Antibody Fv design against an archaeal acylphosphatase

The target is acylphosphatase from Candidatus Woesearchaeota archaeon.

Target sequence (residues written without a prefix): MHGLWSKAQCKDADMIALSIIIKGRVQGVHYRRFAKQLADRLGLKGWIRNLENGDVEVLVQGARYKLEIFSEGLRKGPPNSRIDSIEIKKVKEDDFSGFSIIEQT

Starting Fv (heavy chain H:, light chain L:, each numbered sequentially): VH: EVKLEESGGGLVQPGGSMKLSCVASGFNLDKFATNWVRQSPEKGLEWVAEIGRLEGKQVTYYAESVKGRFTISSDKSKRSVYLQMNNLRAEDTGIYFCSLLSKKVDYWGQGTLVTVSS VL: QAVVTQESALTTSPGETVTLTCRSSTGAVNVFADVNWVQEKPDHLFTGLIGGTDNRLPGVPARFSGSLIGDKAALTITGAQTDDEAIYFCALIYTSHVVFGGGTKLTVL

The predicted pose of the binder on its target:
Amino acid sequence: MHGLWSKAQCKDADMIALSIIIKGRVQGVHYRRFAKQLADRLGLKGWIRNLENGDVEVLVQGARYKLEIFSEGLRKGPPNSRIDSIEIKKVKEDDFSGFSIIEQT
Amino acid sequence: EVKLEESGGGLVQPGGSMKLSCVASGFNLDKFATNWVRQSPEKGLEWVAEIGRLEGKQVTYYAESVKGRFTISSDKSKRSVYLQMNNLRAEDTGIYFCSLLSKKVDYWGQGTLVTVSS
Amino acid sequence: QAVVTQESALTTSPGETVTLTCRSSTGAVNVFADVNWVQEKPDHLFTGLIGGTDNRLPGVPARFSGSLIGDKAALTITGAQTDDEAIYFCALIYTSHVVFGGGTKLTVL
Repeated sequence: MHGLWSKAQCKDADMIALSIIIKGRVQGVHYRRFAKQLADRLGLKGWIRNLENGDVEVLVQGARYKLEIFSEGLRKGPPNSRIDSIEIKKVKEDDFSGFSIIEQT
Repeated sequence: EVKLEESGGGLVQPGGSMKLSCVASGFNLDKFATNWVRQSPEKGLEWVAEIGRLEGKQVTYYAESVKGRFTISSDKSKRSVYLQMNNLRAEDTGIYFCSLLSKKVDYWGQGTLVTVSS
Repeated sequence: QAVVTQESALTTSPGETVTLTCRSSTGAVNVFADVNWVQEKPDHLFTGLIGGTDNRLPGVPARFSGSLIGDKAALTITGAQTDDEAIYFCALIYTSHVVFGGGTKLTVL
């Protein structure tokens, strides 16, 4: 039943994974909670954590167009944050059941 | 065999209106996004508008230079995509192509000339 | 919106390998876009070559290949032929819009 034509249907629903490093005043300002709420709303998977150098690191995967929306939200950030730069790379997909905040012990 | 054929171009005065047509054969309009692209000597290739589907719903997108003046639409029963152009300006002059621009296909029609001049 | 930059002109000879590049003003070309390459010959004859950054489209000769070089997209012609003389455009295809480069005029002497 499924012909060749059924394979070329959707505009840019490709699943990709991104590694994102956010620099600025991004710790202690509810940044990770802000990002998790946005990721959950978009159905994205992965994690976010604080780094010792003051940066925030995100690994996130999902549909490309949703990741574009997510990254725009990260650039805005929550109240009291300051975003100095965001570095984005494509990375290999992995298995996640949801989007988690990773806490340091 | 995929074929795209544009028509409807011609001479029009500034402020005027024109409707372009793109007749498609050899593929299903619901399966591919269809784009209007224009070419001019001054600006080269310039994307104008797109009609396609995202997550099962029809979506349309427009270049900032034409937003509010141009409307892209489709009619599945006539296998056609249209570009309604209103409030035309001299800088809208060019050859207008319909095109499929995707990961797996990239087909173009022959183009139709639009001249906006007094 | 991104500005997409290509070499204005390149010259090569039959049998040589030539690489055309496509750069976005906003960073790496492929994070949120697919890259297509299109050939234009007289009179306004457009032929798609590469879709999705590196997928050679049906019927396109094997000498054409698409790739990434750092943050740029690249079209490589391995063993250029005289009828490869044409204008080559890249297009960055985003979800909500498409941005074309200015085109590279390739001369094969």

Every structure and effect below comes from comparing computed predictions, not from measurement.

Step 1. Relative to the baseline, here the starting design, H:K103N with L:N30D is predicted to bind worse. In CDR-H3, H:K103 forms a salt bridge with D14, though it also sits near the like-charged R64; the neutral asparagine only grazes D14. In CDR-L1, L:N30 has a backbone hydrogen bond to K90, while the aspartate finds no stable partner. Either loss could be responsible.

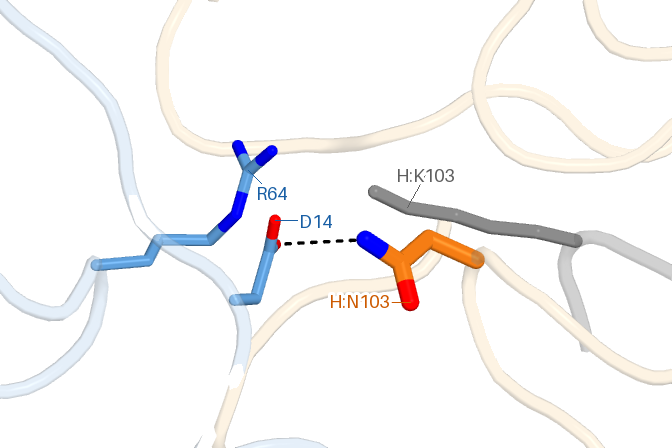
H:K103N near D14 and R64, with the old side chain gray, the new one orange and the target's residues blue. In every panel, a dashed line is a polar contact in that particular model; a bond that most other predictions lack is treated as absent in the text.

Step 2. H:L54V with L:D34S: a far worse predicted binder. In the baseline, H:L54 of CDR-H2 rests against Y65, and L:D34 of CDR-L1 pairs with R64 while lying near the acidic D14. The variant cannot be placed reliably on the target. Valine may be too short to reach Y65, and serine offers R64 neither charge nor much surface.

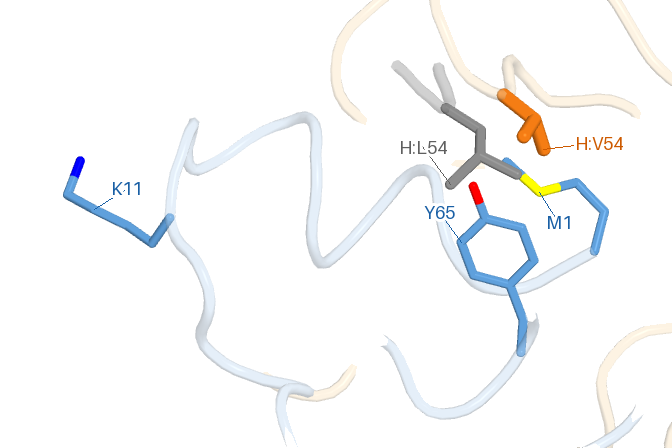
H:L54V with M1, K11 and Y65.

Step 3. Consider L:V31G with L:F32N, which is predicted to weaken binding sharply. L:F32 lies against L18, L67, E68, S71 and I88, a largely nonpolar patch between a helix and the strands, and L:V31 brushes its edge. No dependable bound structure emerges. Glycine and a small polar amide probably leave that patch uncovered.

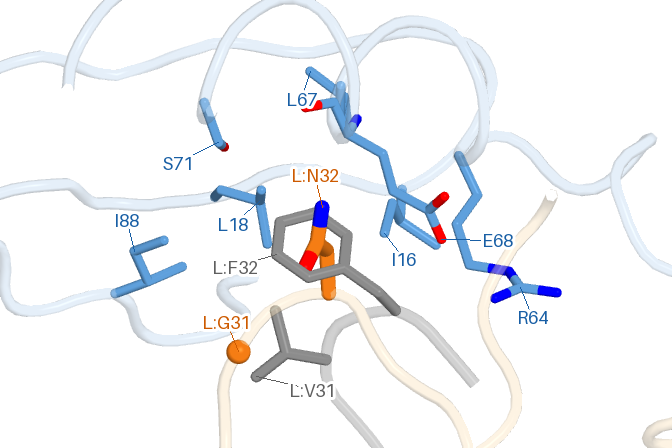
L:F32N and L:V31G with I16, L18, R64, L67, E68, S71 and I88.

Step 4. Against the baseline, L:N30Y with L:Y94P is expected to bind far worse. The original residues make backbone hydrogen bonds, L:N30 to K90 and L:Y94, in CDR-L3, to K11. The variant's placement is uncertain. Proline restricts the backbone and could distort CDR-L3, though the bulky new tyrosine may also contribute.

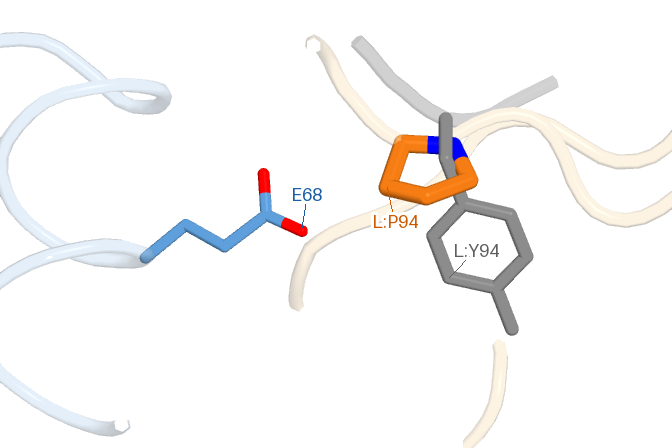
L:Y94P with E68.

Step 5. L:N30D with L:F32W: a better predicted binder, and the new baseline. The backbone hydrogen bond at L:30 switches from K90 to R64. The tryptophan keeps the packing with L18, L67, E68 and S71, though not with I88. Its larger ring plausibly covers the patch more fully, but the two edits cannot be credited separately.

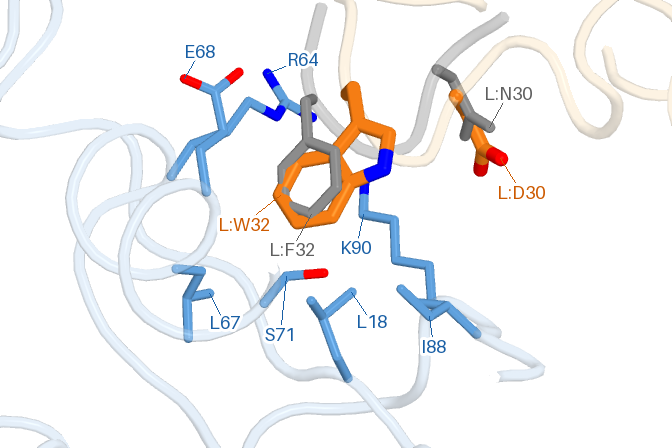
L:F32W and L:N30D with L18, R64, L67, E68, S71, I88 and K90.

Step 6. Consider H:F32N with L:D30Q, which lowers predicted binding. H:F32, in CDR-H1, only skims Q9, and the asparagine skims W5 instead. The clearer change is at L:30, where glutamine loses the backbone hydrogen bond to R64 and keeps just a faint contact with K90. That lost bond may account for the drop.

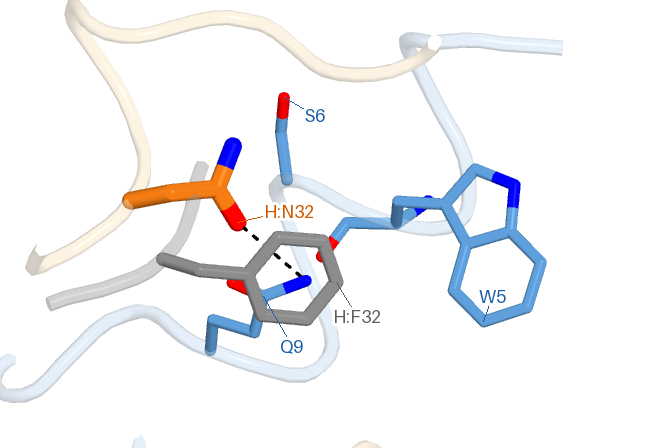
H:F32N with W5, S6 and Q9.

Step 7. Compared with the baseline, L:Y94L with L:S96H is modelled to bind far worse. Leucine gives up the backbone hydrogen bond from L:Y94 to K11 and merely brushes K11 and R64. L:96 stays marginal to K11 with either side chain. The tyrosine may help hold CDR-L3 in the shape that bond requires.

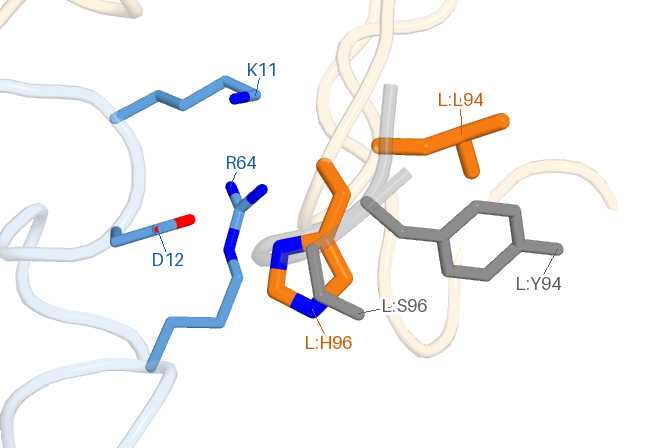
L:Y94L and L:S96H with K11, D12 and R64.

Step 8. H:F32L with L:A33P: a worse binder in the prediction. Contacts remain slight at both positions, with H:32 near Q9 and now W5, and L:33 near R64. Elsewhere, H:K103 comes close to R64, setting two positive charges together. That repulsion or a stiffened CDR-L1 could matter, but the edited residues' own contacts explain little.

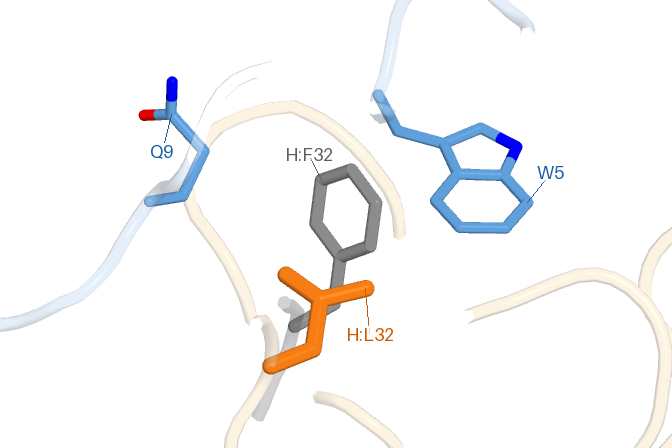
H:F32L with W5 and Q9.

Step 9. Consider H:K104D with L:A33I, which greatly reduces predicted binding. H:K104, in CDR-H3, has no consistent contact with the target, and L:A33 only grazes R64, yet the variant has no trustworthy placement. The contacts do not explain this. The charge reversal or the bulkier isoleucine might disturb the loops themselves.

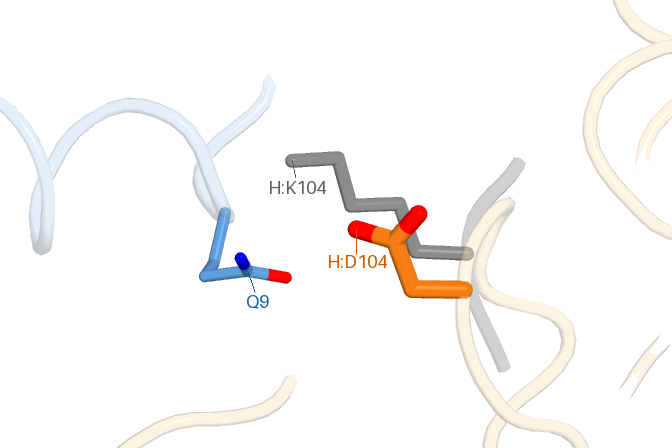
H:K104D near Q9, with the variant laid onto the baseline's pose.

Step 10. Relative to the baseline, H:R53G with H:K104R is predicted to bind far worse. The light contact of H:R53 with C10 and K11 disappears, and the new arginine at H:104 just reaches A13. The Fv shifts, and H:E55 loses its backbone hydrogen bond to D12 along with its hydrogen bond and packing with Y65. A flexible glycine may unsettle CDR-H2.

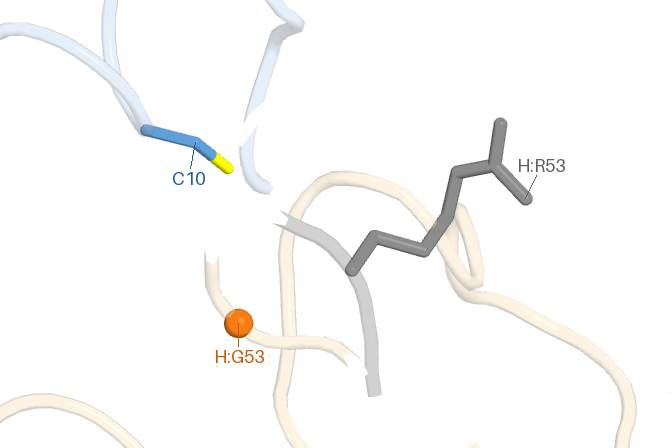
H:R53G with C10.

Step 11. H:G56L with L:D30N: a much weaker predicted binder. H:G56 sits at the edge of D12, and L:D30 makes the backbone hydrogen bond to R64. The variant finds no reliable position. Since L:N30 is compatible with the starting complex, suspicion falls more on the leucine, which may crowd D12 or strain a CDR-H2 turn that needs glycine.

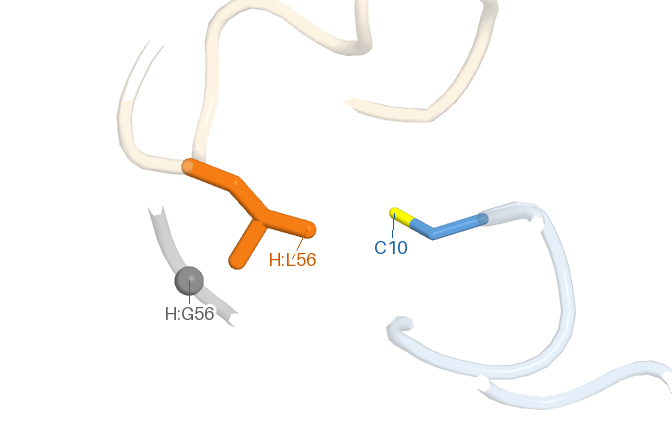
H:G56L near C10, with the variant laid onto the baseline's pose.

Step 12. Consider H:K31E with L:W32L, which worsens predicted binding. In CDR-H1, H:31 trades a faint contact with Q9 for packing against the target's L4. Leucine at L:32 only skims the patch that tryptophan covers, suggesting it is too small. The Fv moves: L:Y94 and L:T95 gain contacts with E68 and L:D34 leaves D14, but H:E55 loses its backbone hydrogen bond to D12.

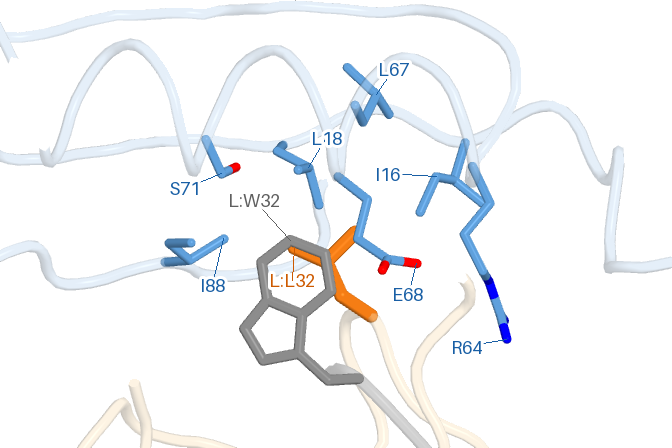
L:W32L with I16, L18, R64, L67, E68, S71 and I88.

Step 13. Against the baseline, H:F32S with H:E50Y is expected to bind far worse. Serine loses the slight contact with Q9. Tyrosine removes the salt bridge from H:E50, in CDR-H2, to K11, probably the greater loss, and only grazes D12. As the Fv shifts, H:E55 gains a salt bridge with K66 but loses its D12 bond and Y65 packing, and L:T95 loses its backbone hydrogen bond to K11.

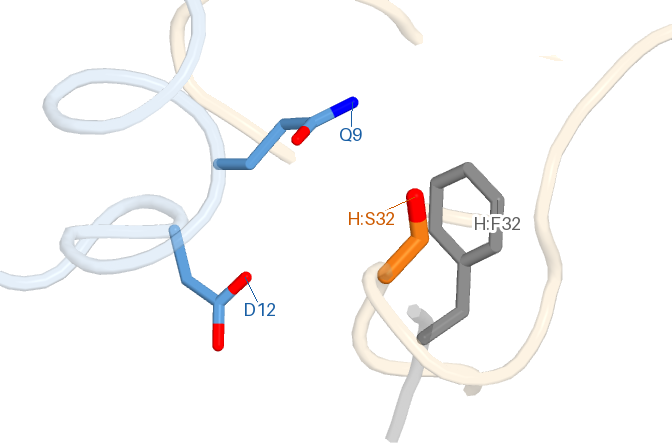
H:F32S with Q9 and D12.

Step 14. H:R53W with L:V31E: a far worse binder, as modelled. Tryptophan leaves C10 and K11 for a faint contact with D12. Glutamate still lies against I88 but lacks the backbone hydrogen bond from L:V31 to R64. The Fv is displaced, bringing L:W32 onto I88. A charge beside this nonpolar residue, or a bulky ring in CDR-H2, may be to blame.

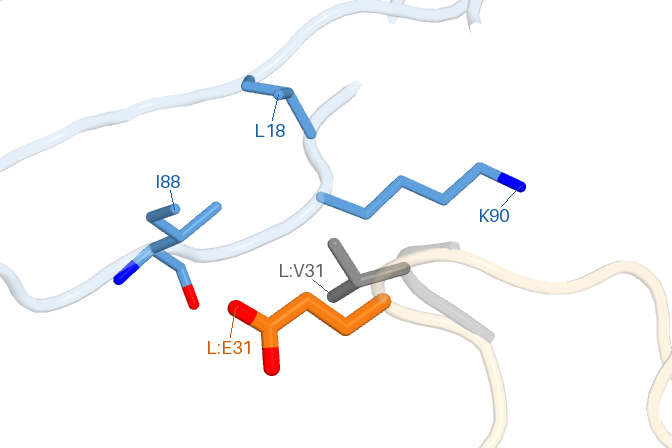
L:V31E with L18, I88 and K90.

Step 15. Consider H:G56I with L:Y94W, which sharply lowers predicted binding. In the baseline, H:G56 borders D12 and L:Y94 makes its backbone hydrogen bond to K11; the variant cannot be positioned with confidence. The result echoes steps 4, 7 and 11, suggesting that both positions resist change, though neither is edited alone.

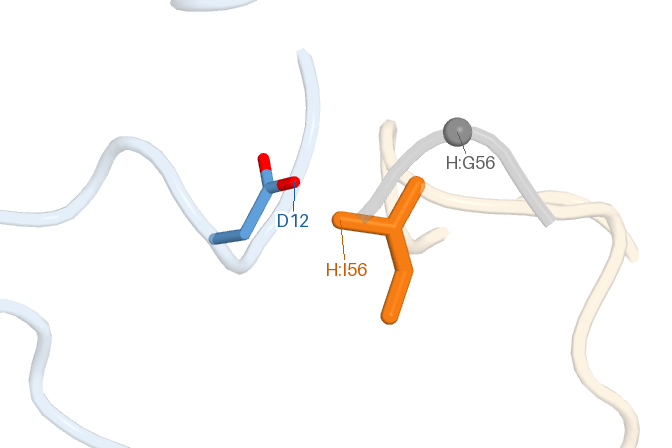
H:G56I near D12, with the variant laid onto the baseline's pose.

Step 16. Relative to the baseline, H:E55G with L:D34F is predicted to bind better, and it becomes the baseline. Glycine gives up the hydrogen bond and packing with Y65 but keeps the backbone hydrogen bond to D12. Phenylalanine replaces the R64 salt bridge with packing against D14, I16 and R64, and L:T95 gains a hydrogen bond to R64. Ending the repulsion with D14 and adding a ring, which the serine of step 2 lacks, may outweigh the losses.

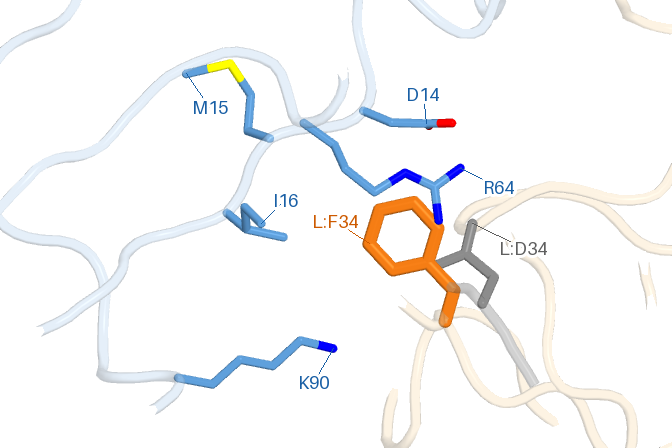
L:D34F with D14, M15, I16, R64 and K90.

Step 17. H:K31E with H:K103N: a better predicted binder, and both edits carry forward. In the current baseline, H:K31 lies against A8 and pairs backbone to backbone with Q9 and C10; glutamate keeps only the C10 bond. H:K103 bonds to the M15 backbone and forms a salt bridge with E93, whereas asparagine just grazes D14. Packing of H:V2 and H:F27 on W5, and of H:F32 on Q9, also goes. These losses do not explain the gain. Each edit also appears in a poorer variant (steps 1 and 12), so context probably matters.

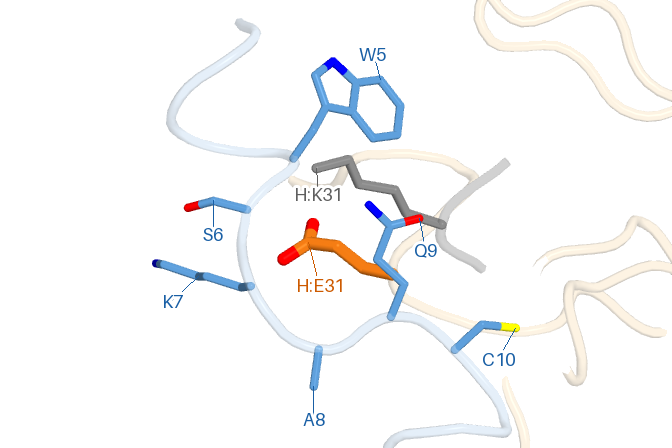
H:K31E with W5, S6, K7, A8, Q9 and C10.

Step 18. Consider H:R53K with L:T95D, which greatly weakens predicted binding. H:R53 now rests on C10 and pairs backbone to backbone with K11, while lysine only brushes K7 and C10. L:T95 hydrogen bonds to R64 and E68 and makes a backbone bond to K11. Aspartate loses all of these and puts a negative charge beside E68, a likely repulsion, and the Fv shifts.

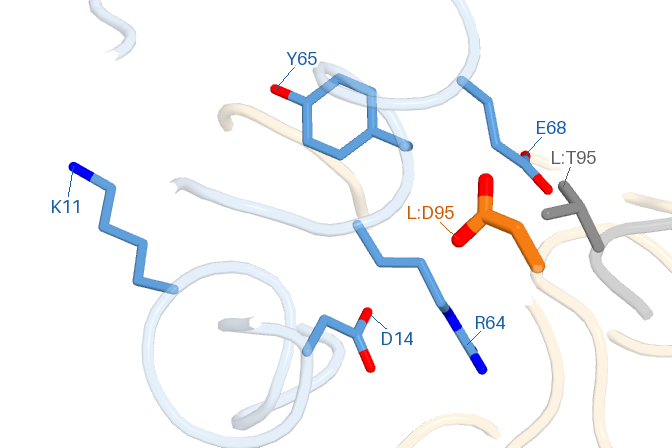
L:T95D with K11, D14, R64, Y65 and E68.

The best design is the baseline from step 17, carrying H:K31E, H:E55G, H:K103N, L:N30D, L:F32W and L:D34F. It is predicted to bind far better than the start, with a confidently modelled interface.

Final Fv: VH: EVKLEESGGGLVQPGGSMKLSCVASGFNLDEFATNWVRQSPEKGLEWVAEIGRLGGKQVTYYAESVKGRFTISSDKSKRSVYLQMNNLRAEDTGIYFCSLLSNKVDYWGQGTLVTVSS VL: QAVVTQESALTTSPGETVTLTCRSSTGAVDVWAFVNWVQEKPDHLFTGLIGGTDNRLPGVPARFSGSLIGDKAALTITGAQTDDEAIYFCALIYTSHVVFGGGTKLTVL

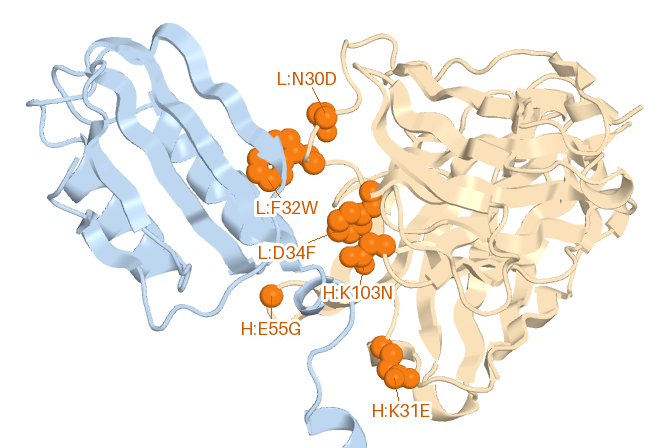
The final complex, with the target pale blue, the Fv pale orange and side chains that differ from the start as orange spheres.

Because every step pairs two edits, the preferences at single positions are inferences. On CDR-L1, the predictions favor nonpolar bulk: tryptophan at L:32 over I16, L18, L67, E68 and S71, phenylalanine at L:34 against D14, I16 and R64, and valine at L:31 along I88, K89 and K90. On CDR-L3, they favor keeping L:Y94 and a neutral hydroxyl at L:T95 to bond with R64 and E68, with R64 also held by backbone bonds from L:W32 and L:I93.

On the heavy chain, they favor an acid at H:E50 for K11, arginine at H:53 against C10 and K11, and leucine at H:54 against K11 and Y65. Backbone hydrogen bonds do much of the rest, from H:D30 and H:E31 to C10 and from the glycines H:G55 and H:G56 to D12. The predictions argue against small side chains at L:32, bulk at H:56, replacing H:E50, H:R53 or L:Y94, and negative charge facing D14, E68 or I88.